# Minibinder design against an Aeromicrobium cupin protein

The target was the (S)-ureidoglycine aminohydrolase cupin domain-containing protein from Aeromicrobium sp. Root344, possibly a single domain of it.

Target sequence: MPAAKPKPTSVDGQAESSVSIPGLLAGEVGLWECDEGTFSADRSAFAEVCYIIQGEAVIATDGTSDDRTVAAGSLFVLPRGWRGTWTIHKQVRKAFVLISDETPA

Starting minibinder, 90 residues: MARRRRGRLRVFFYRRGGRLYLAFPADDEEALRNPPDWDVIEVIEDETPEEFEEYRRRRGLPYLVIELPGSSDRTVRAIREFFRLIRRAQ

Computed backbone of the complex, before any changes:
Amino acid sequence: MPAAKPKPTSVDGQAESSVSIPGLLAGEVGLWECDEGTFSADRSAFAEVCYIIQGEAVIATDGTSDDRTVAAGSLFVLPRGWRGTWTIHKQVRKAFVLISDETPA
Amino acid sequence: MARRRRGRLRVFFYRRGGRLYLAFPADDEEALRNPPDWDVIEVIEDETPEEFEEYRRRRGLPYLVIELPGSSDRTVRAIREFFRLIRRAQ
């Protein structure tokens, strides 16, 4: 993994690192690591499919009371338009794919 | 005695009506909190045939089916590479 850098939306300045697989065009595929802490995120322009390789976190979606615990082995989707927060309890390593080619509503 | 909850978690990736779908067990909270020993994530990229429906019936698990926001060959390649990355990381 590349050297970690402070995540801009983090409450505590938690560090993150990512790497993308070269050569993919529409969807970005890669690995991401992030230390313990809480940060906000959105998927306003794309959906993200996630697989947790290591760690543990709780994901809260804005506007709902449903929190979701994810851990090593979890596979889930953050749909396009999603906004929320991650609270990481154990450093997370995640594989991801970003999907941005849009089918018009 | 350590009990291994060895189960293959199957994810179905298929095309139907020109659209792409990803189906996976999303409501198995116990498996998510205590993940099984997942050596294999199976991806079925054909239109979901009797195989997906048979697997659902046999497991008795609720599945979340998500229409992907794209249907291009680029989206297909990205999803395939994502699963390759997951397999290598295991």

The site was a largely hydrophobic sheet surface that included target V49, Y51, L75, A95, V97 and I99, bordered by loops carrying I21, L24, L25 and D101. Helix 3 of the starting binder lay across it, presenting F82, L85 and I86, while the binder's strands met target Y51, L75 and V77. All structures and outcomes here were computed, and none was checked by experiment.

Each round applied one or more substitutions to the incumbent, the best design up to that point.

## Round 1: L22->V

The binder was altered by L22->V, and its predicted grip on the target loosened. On strand 2, binder L22 had grazed target V49, whereas the shorter valine made no lasting contact. The binder also shifted, taking its I41 away from target Y51, so the leucine may have helped position the strands. The starting design remained the incumbent.

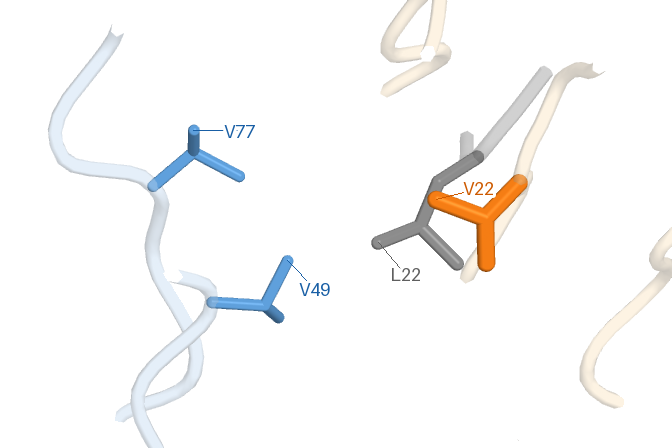
L22->V near target V49 and V77, with the old side chain in gray, the new one in orange and target residues in blue. Here and below, any dashes link polar atoms that lie close in one sampled model; the text follows the consensus of the predictions, so the two can differ.

## Round 2: V11->H, L85->V, I86->V, A89->L

Under V11->H, L85->V, I86->V and A89->L, predicted binding was worse. Binder V11 on strand 1 had rested against target L75. On helix 3, L85 had covered target I21, G30, L31 and A95, I86 had met target Y51 and A95, and A89 had met target I53. The variant could not be placed reliably and was dropped. Shortening neighboring helix side chains may have left a gap, but no single substitution could be blamed.

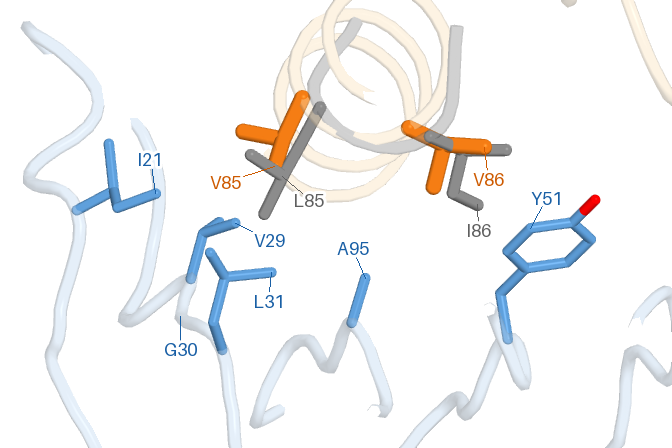
L85->V and I86->V with target I21, G30, L31, Y51 and A95.

## Round 3: T75->H, F82->V

Once T75->H and F82->V were in the sequence, expected affinity was lower. Both sat on helix 3, where T75 had touched target I99 and hydrogen-bonded to D101, and F82 had nestled among target V49, C50, Y51, L75, A95, F96 and V97. No dependable binding arrangement emerged, and the incumbent stood. Valine probably could not fill the ring's space, while histidine may have fitted poorly in place of the small threonine.

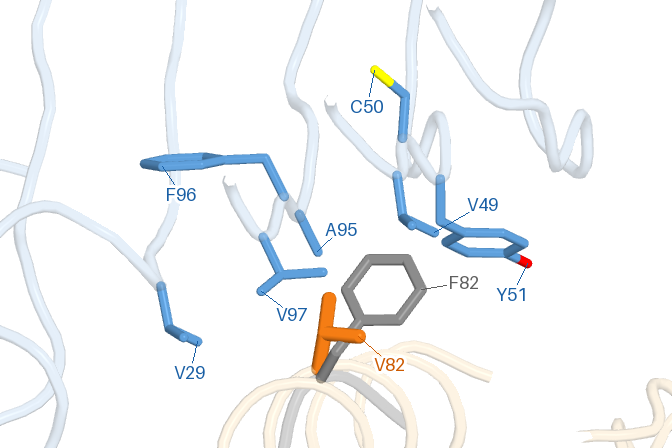
F82->V among target V49, C50, Y51, A95, F96 and V97.

## Round 4: F24->I, P35->E, L85->A, R88->E

Relative to the incumbent, F24->I, P35->E, L85->A and R88->E seemed to disfavor the modelled complex. Binder F24 on strand 2 had leaned on target L75, loop residue P35 had brushed target A72, and R88 on helix 3 had brushed target I21. Alanine at binder position 85 removed most of the side chain that had covered target I21, G30, L31 and A95. That was one plausible cost among several, but the variant's position was uncertain, and it was set aside.

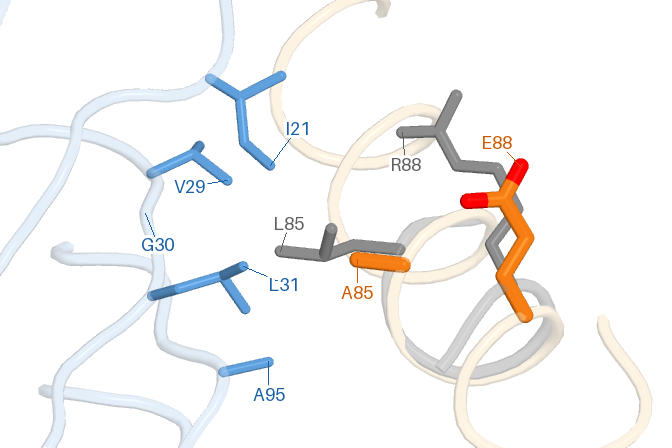
L85->A and R88->E beside target I21, V29, G30, L31 and A95.

## Round 5: E81->P

E81->P was predicted to be strongly unfavorable for binding. Binder E81 had lain against target L24, and the variant gave no trustworthy complex. Proline lacks the backbone amide hydrogen that a helix relies on, so it probably distorted helix 3 right beside F82. The glutamate was kept.

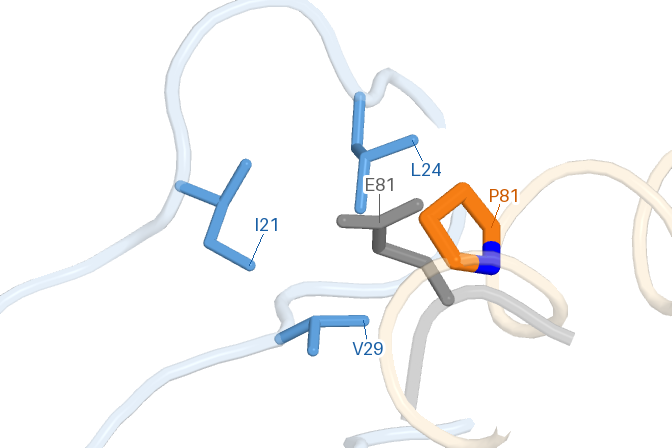
E81->P laid onto the earlier design's pose, near target I21, L24 and V29.

## Round 6: L85->F

Altering the binder by L85->F weakened its computed hold on the target. The phenylalanine still reached target I21, L31 and A95 but no longer met G30. Elsewhere, binder A78 gained contact with target L25, and binder F83 with target L75, without making up the difference. Leucine may have fitted the surface over the glycine better than a rigid ring did, and it was retained.

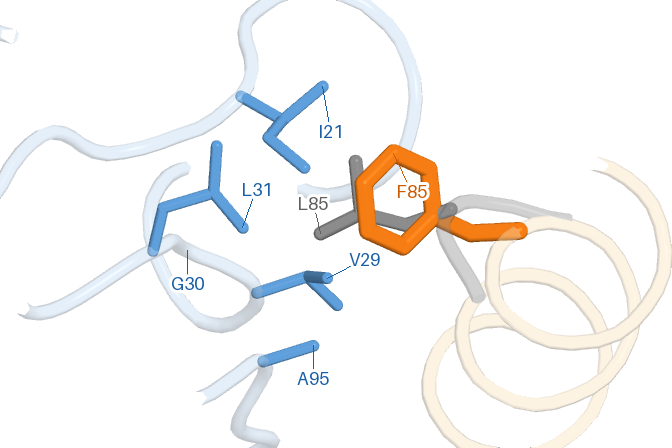
L85->F against target I21, V29, G30, L31 and A95.

## Round 7: L22->F, L68->Y, I79->V, F82->Y

With L22->F, L68->Y, I79->V and F82->Y, predicted binding was far worse. Binder L22 had only skimmed target V49, as had L68 on strand 5 with target I99, and I79 on helix 3 with target V49, V97 and I99. Binder F82, by contrast, had been closely surrounded by mostly nonpolar residues. A buried tyrosine hydroxyl there, or crowding from the other new rings, could have been costly, but the complex was too uncertain to tell. Nothing was carried forward.

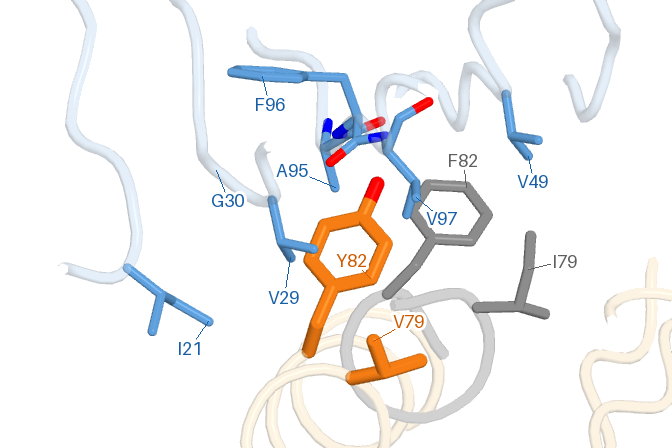
F82->Y and I79->V with target V29, V49, A95, F96 and V97.

## Round 8: L85->R

With L85->R in place, expected affinity was much lower. Binder L85 had occupied the nonpolar patch of target I21, G30, L31 and A95, and the variant found no convincing placement. The patch likely offered nothing to offset the burial of a long, charged side chain. The starting design stayed the incumbent.

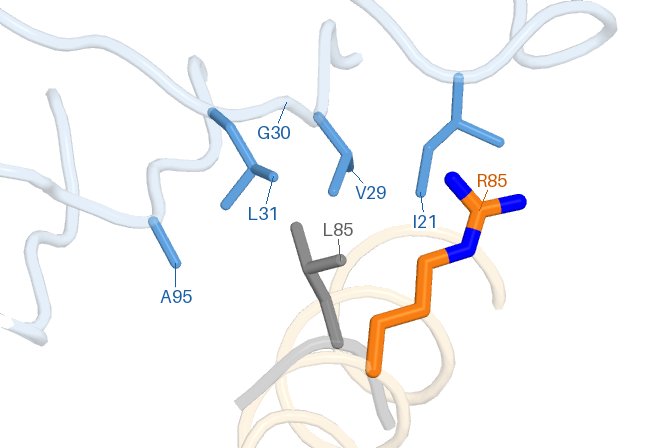
L85->R laid onto the earlier design's pose, with target I21, G30, L31 and A95.

## Round 9: N34->S, I41->V

Compared with the incumbent, N34->S and I41->V appeared to favor complex formation in the prediction. Binder loop residue N34 had made no stable contact, while the serine lightly touched target Y51 and A72. On strand 4, shortening I41 removed its packing against target Y51. Binder I66 moved from target L75's neighbor V77 to L75 itself, binder P69 picked up target V77, and binder Q90 lost its hydrogen bond to target Y51. This mixed exchange did not clearly explain the gain. Both substitutions entered the new incumbent.

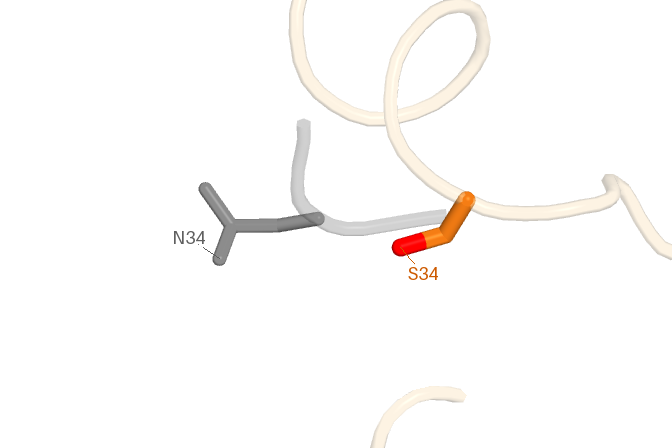
N34->S, with the old binder laid onto the new pose.

## Round 10: L22->S, A31->L, R74->D, L85->M

The combination of L22->S, A31->L, R74->D and L85->M was computed to be highly unfavorable. In the incumbent, binder L22 grazed target L75, and A31 on helix 1 grazed target G73. On helix 3, R74 lay along target L25, and L85 covered target I21, G30 and L31. The variant had no well-defined binding mode and was discarded. Charge reversal near the acidic target E28, or loss of the leucines' packing, may have contributed.

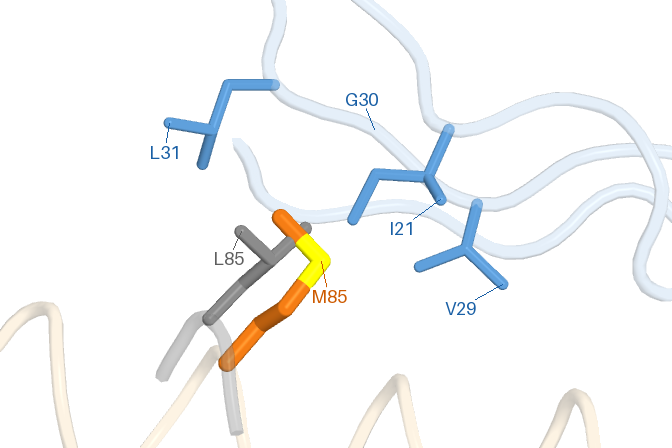
L85->M beside target I21, V29, G30 and L31.

## Round 11: V40->N

The binder was altered by V40->N, and its predicted grip tightened greatly. Neither valine nor asparagine at this loop position held a steady contact with the target. Elsewhere, binder L22 settled against target L75, binder P35 met target A72, and binder W38 hydrogen-bonded to target Y51, although binder T75 left target I99. The effect therefore looked indirect. Asparagine tolerates turn conformations that valine resists, and may have let the surrounding segment sit better. This variant became the incumbent.

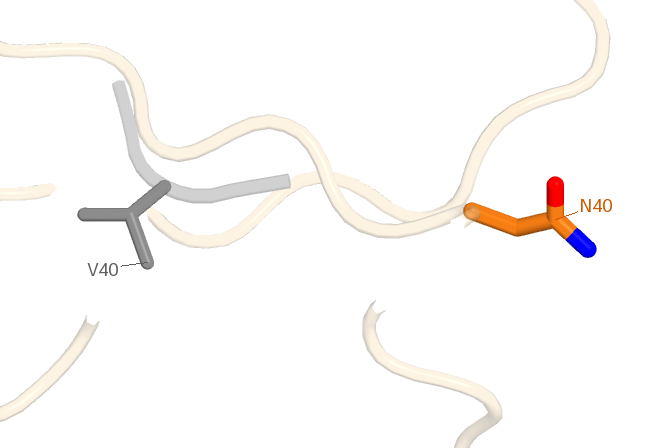
V40->N, with the old binder superimposed on the new pose.

## Round 12: R84->E, A89->L

Under R84->E and A89->L, modelled binding was far worse. Position 84 on helix 3 had no persistent target contact before or after. Binder A89 had touched target L31 and made a backbone hydrogen bond to target R93, and leucine kept only the former. Binder F24 also lost target Y51, binder L68 lost target V49, and binder R74 lost its hydrogen bond to the target L24 backbone, though binder T75 regained target I99. Extra bulk at the helix end may have unsettled the interface, but the charge reversal could not be excluded. Neither substitution was kept.

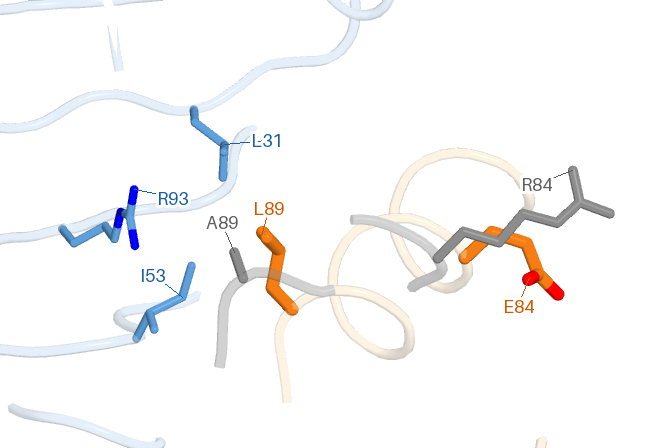
A89->L and R84->E with target L31, I53 and R93.

## Round 13: P35->L

Once P35->L was introduced, predicted affinity fell sharply. The binder's loop proline had rested on target A72, while leucine found no regular partner. Binder L22 and I66 both came away from target L75, and binder F24 from target Y51, although binder T75 again reached target I99. Proline's rigidity probably held the loop in a shape that supported the strand contacts. The incumbent was unchanged.

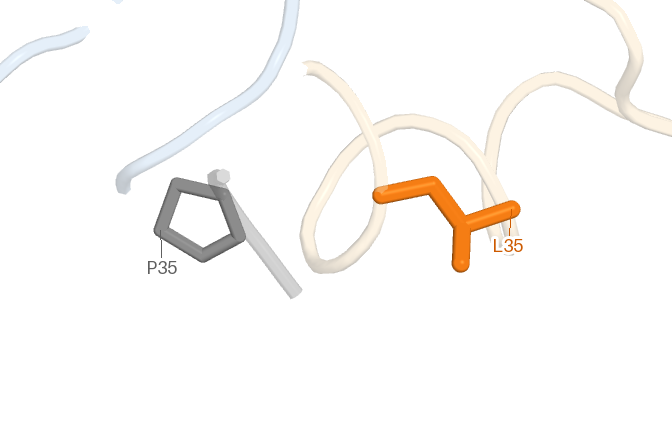
P35->L, with the old binder overlaid on the new pose.

## Round 14: P35->Y, R74->M, A78->V, E81->Y

Against the incumbent, P35->Y, R74->M, A78->V and E81->Y seemed to strongly disfavor the computed complex. Binder R74 had formed a salt bridge with target E28, hydrogen-bonded to the L24 backbone and lain against L25. Further along helix 3, A78 had skimmed target L25, V29 and V97, and E81 had met target I21. The variant could not be positioned with confidence and was dropped. Methionine could not supply arginine's polar bonds, and round 13 suggested that losing binder P35 could itself be costly.

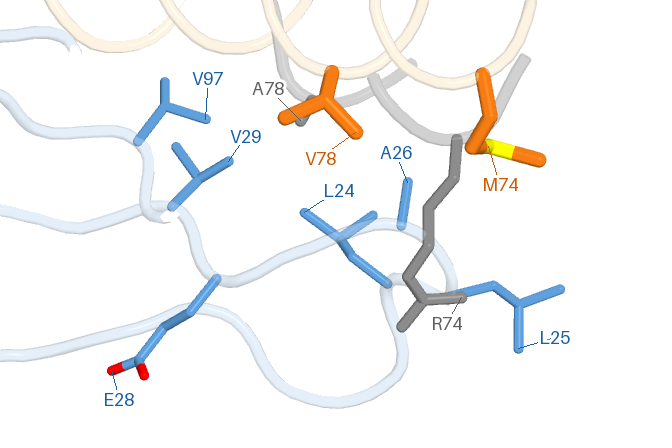
A78->V and R74->M near target L24, L25, E28, V29 and V97.

## Round 15: E67->I, R77->Y, A89->R, Q90->L

Together, E67->I, R77->Y, A89->R and Q90->L were predicted to be very unfavorable. On strand 5, position 67 lost a glancing contact with target V77. On helix 3, position 77 traded a light touch on target L25 for packing against L24, while the binder's terminal residue still only brushed target I53. Arginine at binder position 89 lost both the contact with target L31 and the backbone bond to R93. As in round 12, binder L68 left target V49 and binder T75 regained target I99, hinting that a large residue at 89 was the shared problem. The incumbent was retained.

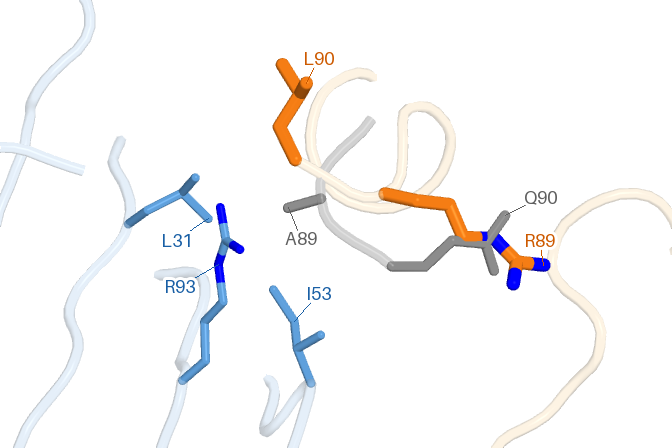
A89->R and Q90->L beside target L31, I53 and R93.

## Round 16: P25->A, D37->F, W38->F, I79->V

The binder was altered by P25->A, D37->F, W38->F and I79->V, and its modelled hold strengthened. On strand 3, D37 had made no steady contact, but phenylalanine packed among target I59, R68, V70 and F76. Binder W38 had packed against and hydrogen-bonded to target Y51, whereas F38 bonded backbone to backbone with target L75. Binder V79 met target V97 more fully than isoleucine had, and position 25 on strand 2 remained without a stable partner.

The binder shifted. Its P36 gained packing and a backbone bond with target V77, and its D39 hydrogen-bonded to target S74. In exchange, binder L22, F24 and P35 lost their packing on target L75, Y51 and A72, respectively. Strand pairing reinforced by a hydrophobic ring offered a plausible explanation, although no substitution was tested alone. All four were carried forward.

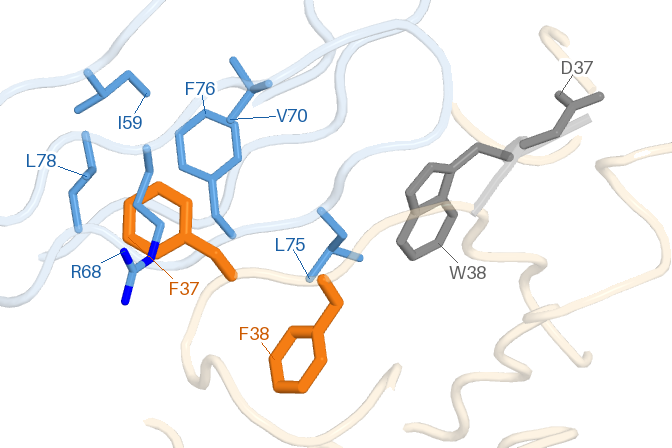
D37->F and W38->F with target I59, R68, V70, L75 and F76, the old binder laid onto the new pose.

## Round 17: L68->Y, A78->M, V79->M, E81->W

Under L68->Y, A78->M, V79->M and E81->W, predicted binding was much worse. Binder L68 and A78 had made only light contacts, while Y68 pressed on target A47 and V77, and M78 on target E28 and V29. Binder position 79 kept target V97, and position 81 moved from target L25 and V29 to I21 and L24. However, the binder shifted, its P69 left target I99, and its R74 lost both the bond to the target L24 backbone and its packing on E28. The added bulk may have displaced more useful interactions than it created. The incumbent stood.

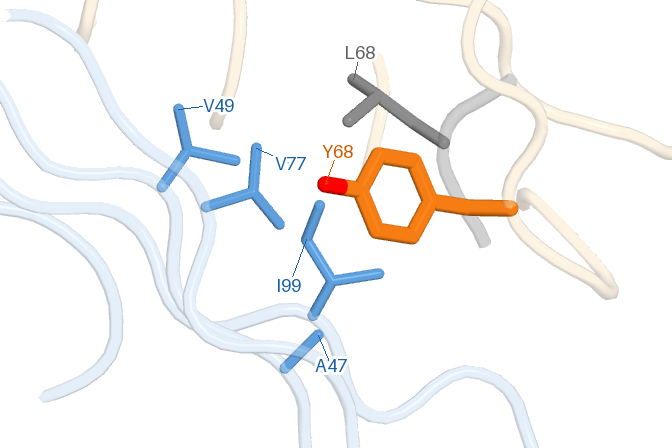
L68->Y near target A47, V49, V77 and I99.

## The final design

The best design came from round 16 and carried P25->A, N34->S, D37->F, W38->F, V40->N, I41->V and I79->V. Its predicted binding was far better than the starting design's, and its interface was modelled with confidence.

Final sequence: MARRRRGRLRVFFYRRGGRLYLAFAADDEEALRSPPFFDNVEVIEDETPEEFEEYRRRRGLPYLVIELPGSSDRTVRAVREFFRLIRRAQ

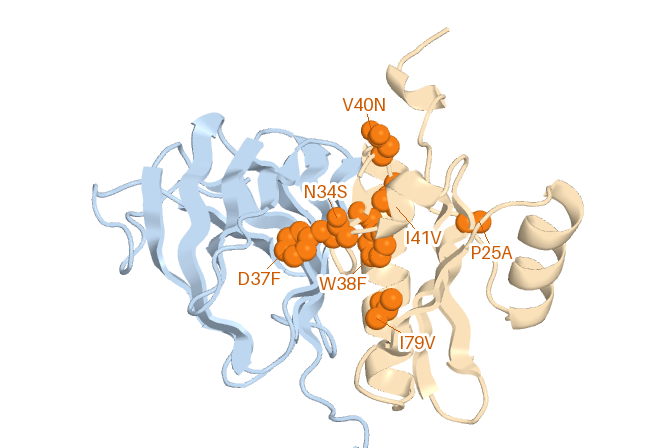
The whole final complex, with the target in pale blue, the binder in pale orange and side chains that differ from the start as orange spheres.

## What this target wants from a binder

The predictions favored a closely fitted hydrophobic face on helix 3. Phenylalanine at binder position 82 sat among target V49, Y51, A95 and V97, with leucine at 85 over target I21, G30 and L31, supported by binder V79, I86 and a small A89. At the helix's other end, binder R74 paired with target E28, while binder S72 and T75 hydrogen-bonded to target D101.

They also favored backbone pairing of binder residues 36 to 41 along target G73, L75 and V77, with an aromatic side chain at binder position 37 reaching target I59, V70 and F76. In the binder's flanking loops, asparagine was preferred to valine at 40, and proline to leucine at 35.

The clearest things to avoid were proline within helix 3 and arginine or phenylalanine at binder position 85. Combined substitutions argued less directly against replacing binder F82 or R74 and against enlarging positions 68, 78 or 89, where added bulk accompanied poorer predicted binding even when it made new contacts.